How do you grip a protein surface where greasy side chains are interspersed with carboxylates? Covering the hydrocarbon releases ordered water, but covering an aspartate strips away water that the charge needs, unless a partner arrives to take its place. That is the problem posed by this largely helical face of the bacterial ribonuclease VapC.

The target sequence: MAGKLEVTGYVLDTSVIIKWFSAHGEDDLDSALLLRDGLVSGNCTATVPDLILYELANALRHNPNFTSDDVKDAVAAVDDMGFAVRCADAAVMARAVETAFAYNVTVYDAYFLALAESEGTAFVTADYRFFERVKKAGNIVRLDRLYR

Our starting point, a 72-residue minibinder: MKSKKEQIKKIIEEVAKKKGFTSELLKEYGNKYVKYKVKGKDGSKEYHIFIYVKAFPDDDLEIIEEVLEKIL

Co-folded model of the target and the binder:
């Protein structure tokens, strides 16, 4: 792997990850599967804040097709994917706060973007309302445009 | 007669064949997951298709076919 050792890294949020576990009513499943392929093959990498497991579990908790065991299985599967997991970091949080005030978004959502900035990567999201609010800040890509 | 997992495996294999790809089952985890390698005839395109069985409604597995046809 000499020469071009660049592997594209992404920060992902729950709007993307959930498509791998619950397809009903979801758009952009083709882009989600291609992203999963990239991660599995090593063509890209993913970083997430530790908040991701809380968000995924809560989202699936409210899915009527999921039992307690199903939610536990999904959380374990995400944990097993080998994402780089980042604990909350005060410097990244300070940047997230700046973004949250500048664009009138929650700190929780802004943290994903701030994490991507700090990693020198892009935040891939399927929350297109959030994308529209912050797109001028850069470092954010829509899932449905990732492979177009 | 066939489990949901086995129906999904059949869909993956049949769509791959229809699109001119070979498919190889790499791994399965009980009734939870299947993982395939899907390669074009000349090996120039290669995909790892990882399907969580629970993600897809029992009565609408054709979603998998539709998605794979877009990818392959």

The structures are computed, and every verdict on binding is a prediction with no measured affinity behind it.

At the outset, the binder's third strand runs along the target's Leu33, Arg36, Asp37 and Val40. The loop that follows reaches the target's Phe21, Ala23, His24 and Asp70, and the binder's second helix rests on the target's Leu29, Asp30, Leu33 and Leu34. Each step alters the binder and is compared with the running best.

We begin with Y33F, E46M, F56V and K70Y, and predicted affinity decreases sharply. The binder's Tyr33 originally lies against the target's Ala77, Phe56 against Ala23, and Lys70 against Asp30, while Glu46 just grazes Asp37. The variant cannot be placed on the target with confidence, so we have no new contacts to inspect and no way to single out one replacement.

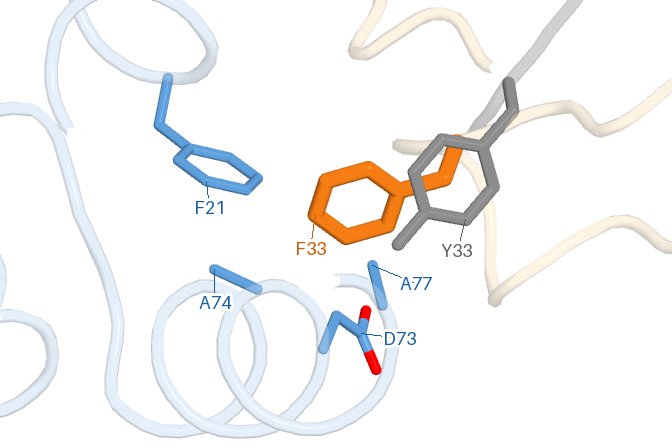
Y33F near the target's Phe21, Asp73, Ala74 and Ala77, with the old side chain gray, the new one orange and target residues blue. Only one of the repeated predictions is pictured each time, with dashes for its possible hydrogen bonds; the discussion ignores those that don't recur across predictions.

Step two combines K54E, I63P, V67F and K70R. The predicted effect is strongly negative, again without a reliable binding geometry. The binder's Lys54 normally forms a salt bridge with the target's Asp70, which glutamate would probably repel. Proline may disrupt the second helix, and phenylalanine may be too bulky where Val67 meets the target's Leu29, Asp30 and Leu33.

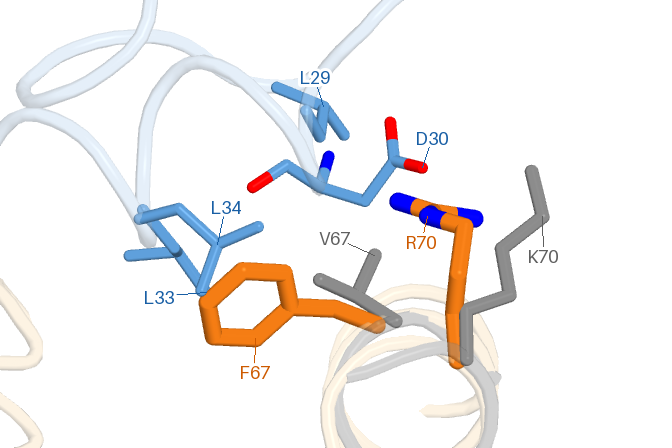
V67F and K70R, overlaid on the earlier design's pose, with the target's Leu29, Asp30, Leu33 and Leu34.

Step three, K54Y alone, is predicted to destabilize the complex severely. Besides its salt bridge, this loop lysine hydrogen-bonds to the backbone of the target's Asn65 and leans on Phe66. Tyrosine gives up the charge, and in this sequence no dependable arrangement emerges to show what it might offer instead.

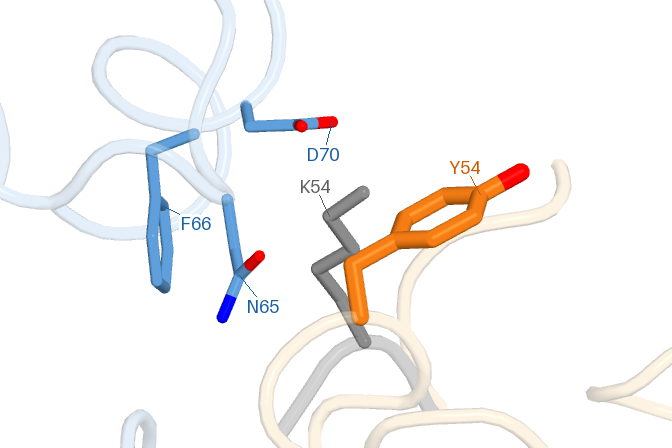
K54Y beside the target's Asn65, Phe66 and Asp70.

Next come F50L, Y52F, A55N and I71K, a set that is far inferior by the score. The binder's Phe50 normally covers the target's Arg36, Tyr52 and Ala55 meet Phe21, and Ile71 sits against Asp30, Leu33 and Leu34. A lysine beside two leucines could be costly, but the variant's placement is too uncertain to check that idea.

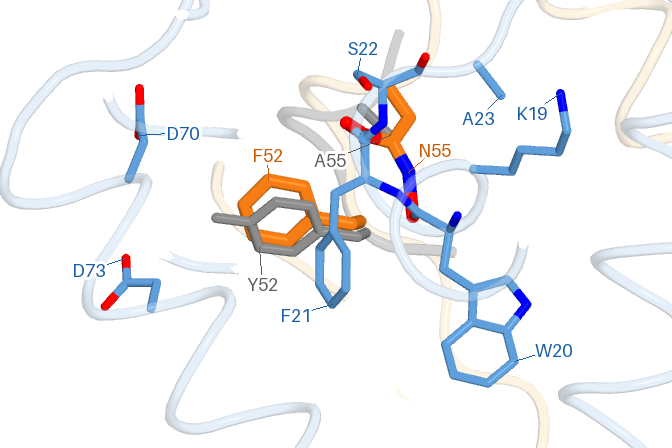
A55N and Y52F with the target's Lys19 through Ala23, Asp70 and Asp73.

With F56Y in step five, predicted affinity increases. This binder loop residue packs against the target's Ala23 both before and after. The added hydroxyl may suit a partly exposed ring, though the contacts themselves do not explain the gain. We carry Tyr56 forward in the new running best.

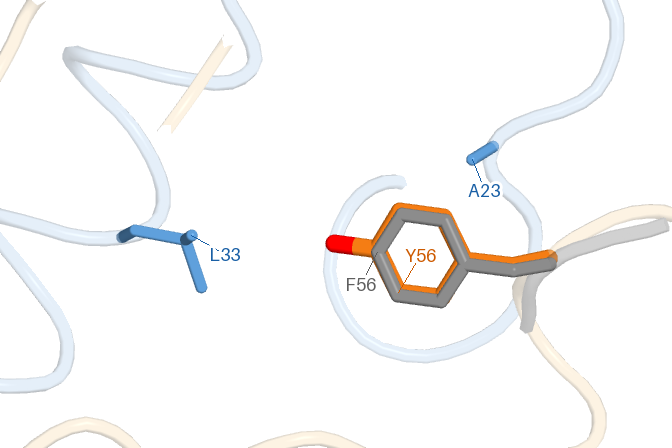
F56Y with the target's Ala23 and Leu33.

Step six revisits K54Y, now alongside Tyr56, and is predicted to impair binding heavily. The lysine's links to the target's Asn65, Phe66 and Asp70 are again given up without a credible complex emerging.

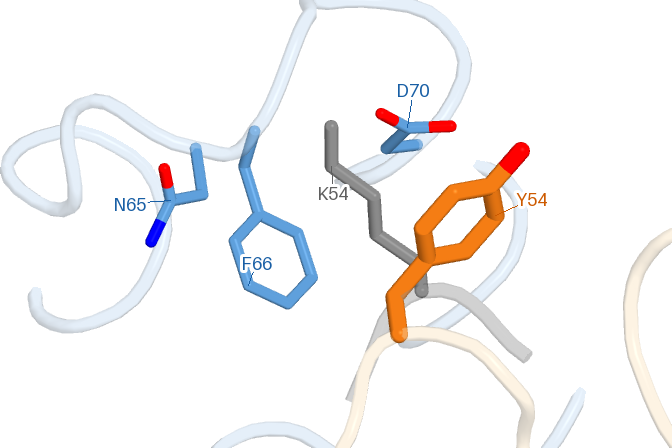
K54Y next to the target's Asn65, Phe66 and Asp70.

For V38I, K39I, H48E and I63L, step seven, the predicted effect is negative. Binder positions 38 and 39 have no lasting contact with the target in either form. Glu48 keeps the histidine's backbone hydrogen bond to the target's Asp37 and its packing on Val40, while Leu63 settles against Ala23 and Leu29, where isoleucine only brushed Leu29. So these contacts do not account for the decline, although a new carboxylate near Asp37 is one possible cause.

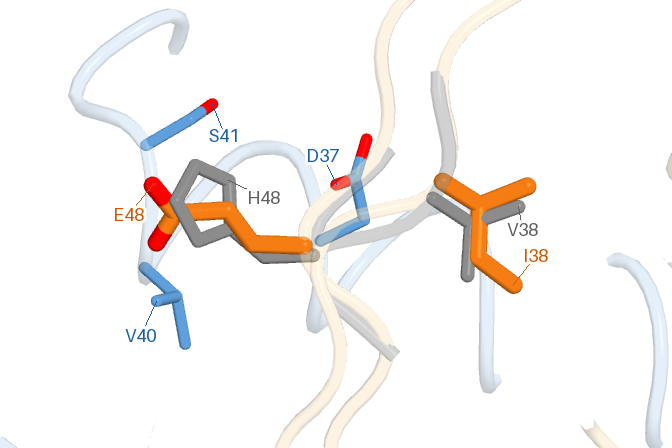
H48E and V38I near the target's Asp37, Val40 and Ser41.

Step eight brings F50L, K54H, P57F and I71V, and predicted affinity decreases steeply. Histidine at binder position 54 still touches the target's Asp70 but loses the salt bridge and the hydrogen bond to Asn65. Leu50 meets Val40 instead of Arg36, Phe57 adds Asn65 to its His24 contact, and Val71 keeps the isoleucine's partners. Elsewhere the binder's Tyr47 and Ile51 leave the target's Leu34 and Leu33, and Tyr52 loses a hydrogen bond to the Asp70 backbone. The interface appears to loosen in several places at once.

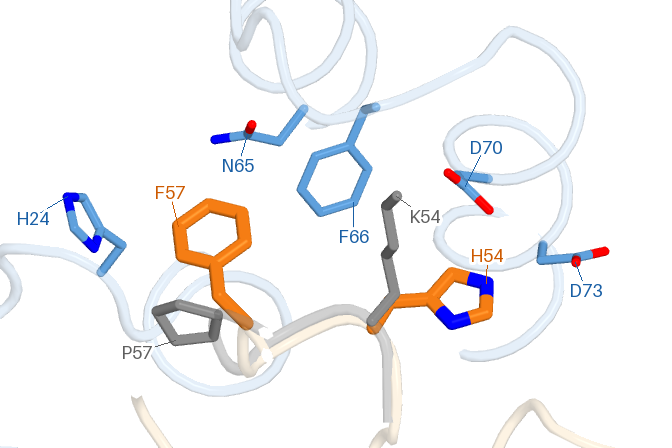
K54H and P57F with the target's His24, Asn65, Phe66, Asp70 and Asp73.

I51R, step nine, is predicted to destabilize the complex greatly. The binder's Ile51 packs from the third strand onto the target's Leu33, and with arginine there, no trustworthy pose is found. Because this is a single replacement, we can assign the loss to it. A long, charged side chain probably suits that leucine poorly, and it may also disturb the binder's own packing.

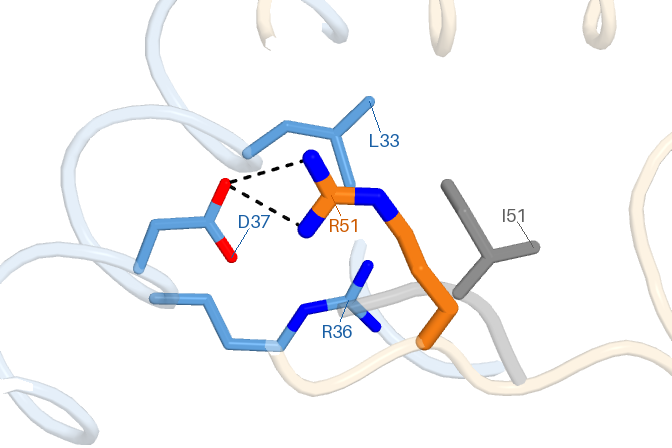
I51R with the target's Leu33, Arg36 and Asp37.

Step ten combines Y29K, K35N, K45E and K54Y, and it is predicted to improve binding. The binder's Tyr54 gives up the salt bridge and the Asn65 hydrogen bond, but spreads across the target's Phe21, Phe66, Asp70, Asp73 and Ala74. It also hydrogen-bonds to Asp73 and to the Ala74 backbone. Nearby, the binder's Tyr52 trades its hydrogen bond to the Asp70 backbone for one to Arg36, and gains packing on Ala77.

Notice how tyrosine addresses our opening problem, with a ring for the hydrocarbon and a hydroxyl for the carboxylate. Yet K54Y alone fares badly twice, so something among its three companions must matter. The contacts do not tell us what, since binder positions 29 and 45 have no persistent partner and 35 only skims the target's Val40. All four replacements enter the running best.

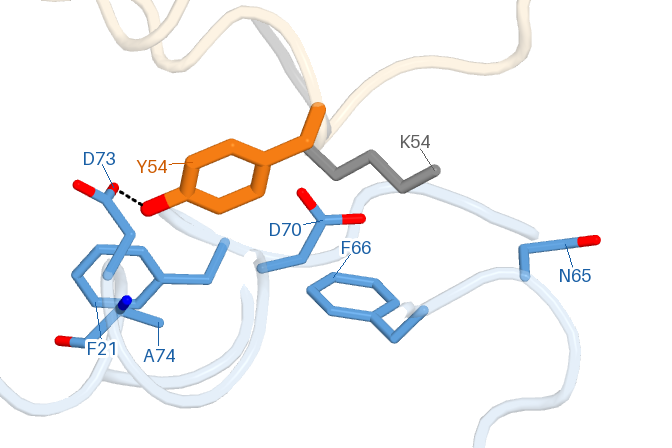
K54Y among the target's Phe21, Asn65, Phe66, Asp70, Asp73 and Ala74.

Step eleven, K39V, leaves predicted affinity essentially unchanged. Neither side chain engages the target from this spot on the second strand. The binder's Tyr52 picks up some packing on the target's Arg36 without evident benefit, and we keep the lysine.

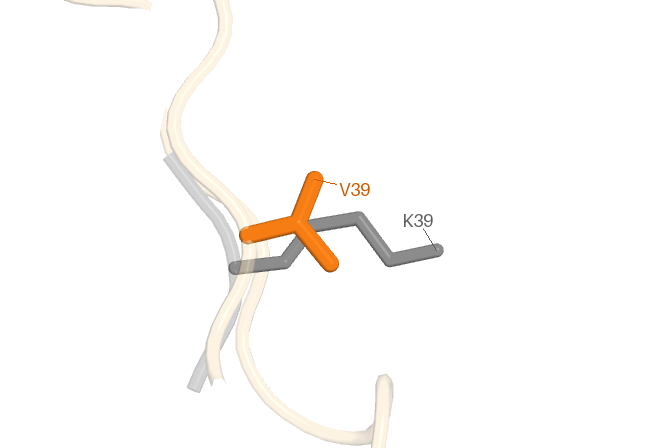
K39V, with no target residue close enough to draw.

In step twelve, E46L, Y54R, A55G and I63Q have a strongly negative predicted effect. The binder's Arg54 restores a salt bridge to the target's Asp70 and touches Asn65 and Phe66, but abandons Phe21, Asp73 and Ala74. Gly55 keeps the backbone hydrogen bond to Ala23 while losing alanine's contact with Phe21. Leu46 still only grazes Asp37, and Gln63 rests on Leu29. The whole binder shifts, with Ile51 leaving the target's Leu33 and Tyr52 exchanging Arg36 and Ala77 for Phe66. One recovered ion pair apparently cannot offset all that.

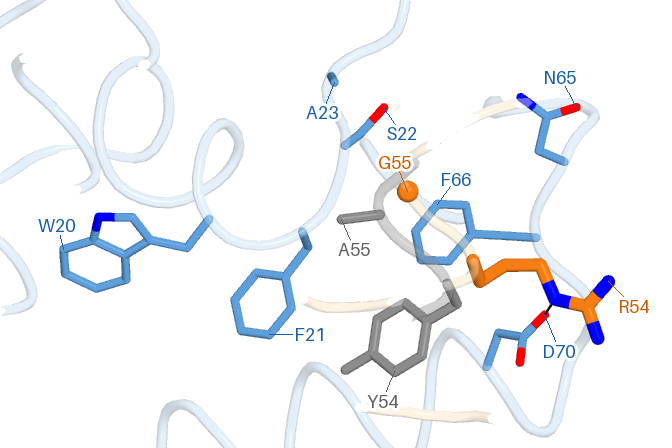
Y54R and A55G with the target's Trp20 through Ala23, Asn65, Phe66 and Asp70.

The variant with K32R, N35Q, Y47F and Y54W, step thirteen, is inferior by the score. The binder's Trp54 covers the same five target residues as tyrosine but makes neither hydrogen bond, which suggests that coverage alone is not enough. Arg32 goes from lysine's packing on the target's Asp73 to salt bridges with Asp70 and Asp73, plus a hydrogen bond to the Asp69 backbone. Phe47 retains Leu34 and Asp37, Gln35 stays clear of the target, and Ile51 loses Leu33. With so much changing, the missing hydroxyl at 54 remains only a suspect.

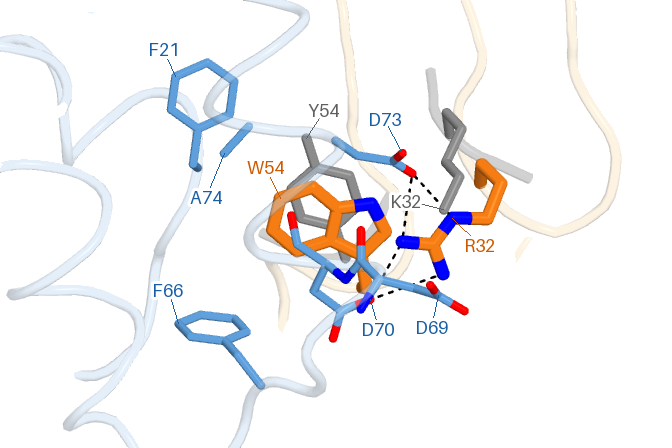
Y54W and K32R with the target's Phe21, Phe66, Asp69, Asp70, Asp73 and Ala74.

Step fourteen makes K32E, Y47R, Y52I and A55M, which are predicted to impair binding severely. No convincing complex forms, so we reason from the old contacts. Glutamate would put negative charge beside the target's Asp73. The binder also loses the Tyr47 ring from Leu34 and Asp37, and the Tyr52 ring from Phe21, Arg36 and Ala77, while methionine may crowd the space Ala55 occupies beside Phe21.

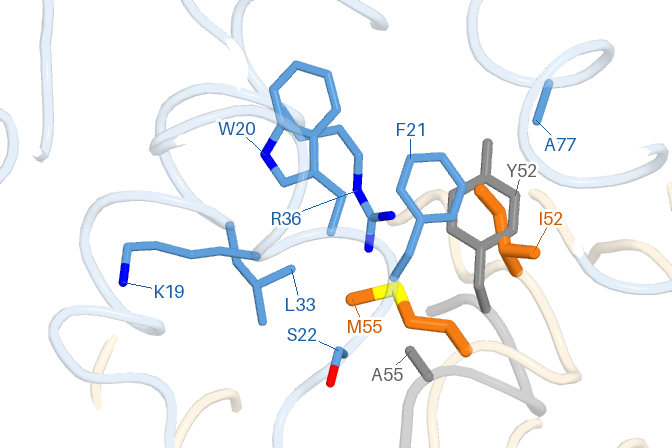
A55M and Y52I with the target's Lys19 through Ser22, Leu33, Arg36 and Ala77.

With Q7K, step fifteen, the predicted effect is neutral. This position in the binder's first helix has no regular target partner before or after, and the glutamine stays.

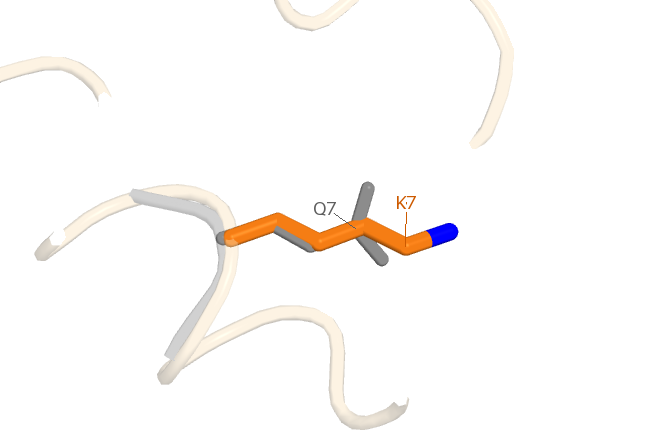
Q7K, with no target residue within drawing range.

Step sixteen introduces K2E, K10N, N31D and I63L, which together are predicted to stabilize the complex. The first three make no sustained target contact, and Leu63 merely exchanges a faint touch on the target's Leu29 for one on Ala23. The gains appear elsewhere: the binder's Lys29 forms a salt bridge with the target's Asp73, Lys32 packs on Asp69, and Tyr52 packs on Arg36. Perhaps the replacements help position these side chains indirectly. None can be credited alone, particularly as I63L also appears in the inferior set of step seven. We carry all four forward.

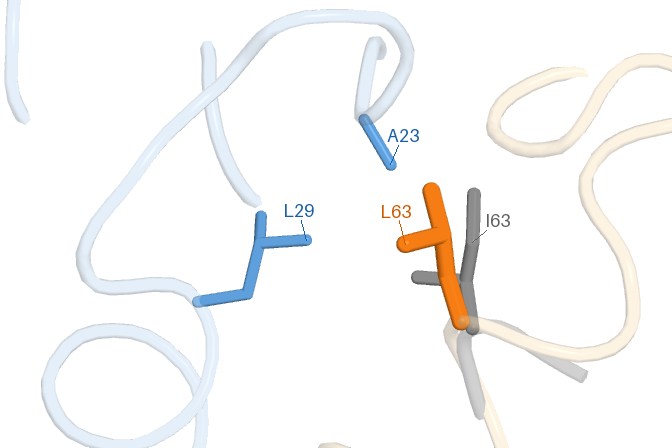
I63L with the target's Ala23 and Leu29.

Under K29R, E46D, D60T and L63R, step seventeen, predicted affinity decreases greatly. Although the binder's Arg29 keeps the positive charge, it loses the salt bridge to the target's Asp73. Thr60 still packs on His24 but lacks aspartate's hydrogen bond, and Asp46 remains marginal to the interface. New contacts form from Arg63 to the target's Glu26 backbone and from Pro57 to Asn65. Against that, Tyr54 loses its bond to the Ala74 backbone, Lys32 leaves Asp69, and Phe50 leaves Val40. The losses around the target's aspartate cluster may weigh most.

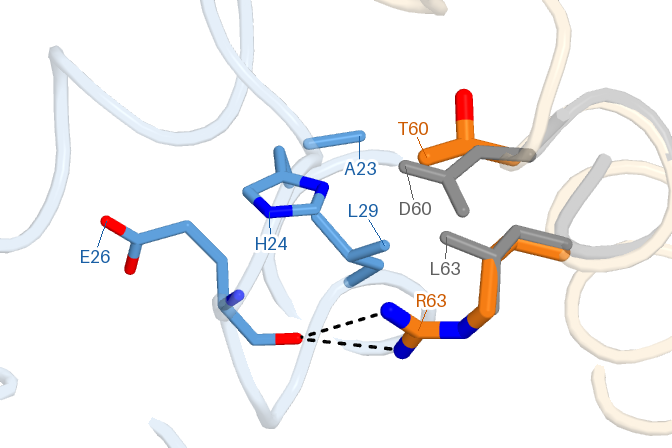
L63R and D60T with the target's Ala23, His24, Glu26 and Leu29.

Step eighteen tries Q7K on the current running best, and the two designs are about level by the score. Position 7 again stays off the interface. The hydrogen bond from the binder's Asp60 to the target's His24 disappears, suggesting that it contributes little.

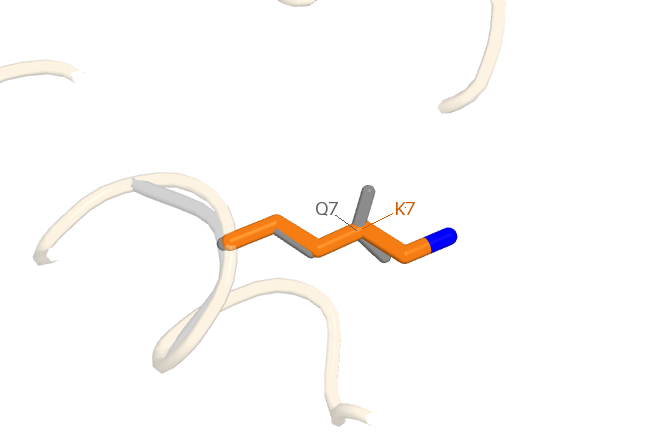
Q7K, with no target residue near enough to show.

Step nineteen returns to K39V, with no appreciable change in predicted affinity. The valine makes no steady contact. The Asp60 hydrogen bond lapses again, as does the packing of the binder's Ile51 on the target's Leu33, a caution against explaining any outcome by one lost contact. The running best stands.

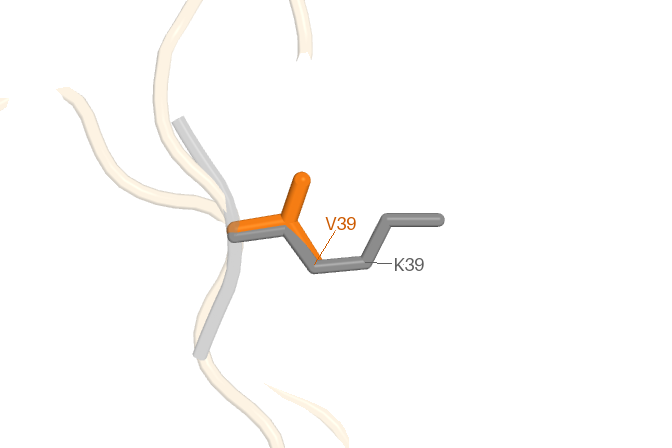
K39V, with no target residue close enough to appear.

The best design overall is therefore the one from step sixteen, carrying K2E, K10N, Y29K, N31D, K35N, K45E, K54Y, F56Y and I63L. It is far superior to the start by the score, and its interface is modelled with confidence.

Its sequence: MESKKEQIKNIIEEVAKKKGFTSELLKEKGDKYVNYKVKGKDGSEEYHIFIYVYAYPDDDLELIEEVLEKIL

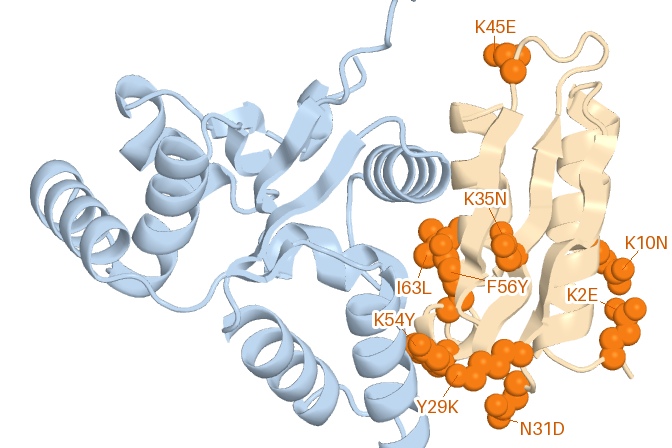
The final complex, with the target pale blue, the binder pale orange and side chains that differ from the start as orange spheres.

So what does this target want? The predictions favor aromatic rings that also offer hydrogen bonds: binder Tyr54 among the target's Phe21, Phe66, Asp73 and Ala74, and Tyr52 across Phe21, Arg36 and Ala77. Tyr54 comes with a condition, since it is favored only in designs that also carry Y29K, K35N and K45E. At binder position 56, beside the target's Ala23, tyrosine is preferred to phenylalanine, and lysines at 29 and 32 complement the target's Asp69, Asp70 and Asp73.

The best-scoring design also keeps a small Ala55 against the target's Phe21, with its backbone bonded to Ala23. Its Tyr47, His48 and Phe50 line the target helix from Leu34 to Val40, while aliphatic Ile51, Val67 and Ile71 cover the leucine patch. Binder positions 7 and 39 seem indifferent to the replacements tried.

The predictions argue most directly against arginine at binder position 51. More tentatively, since the evidence comes from combined replacements, they disfavor acidic side chains facing the target's aspartates, proline in the second helix, and trading the contacts of a well-seated Tyr54 for a single salt bridge.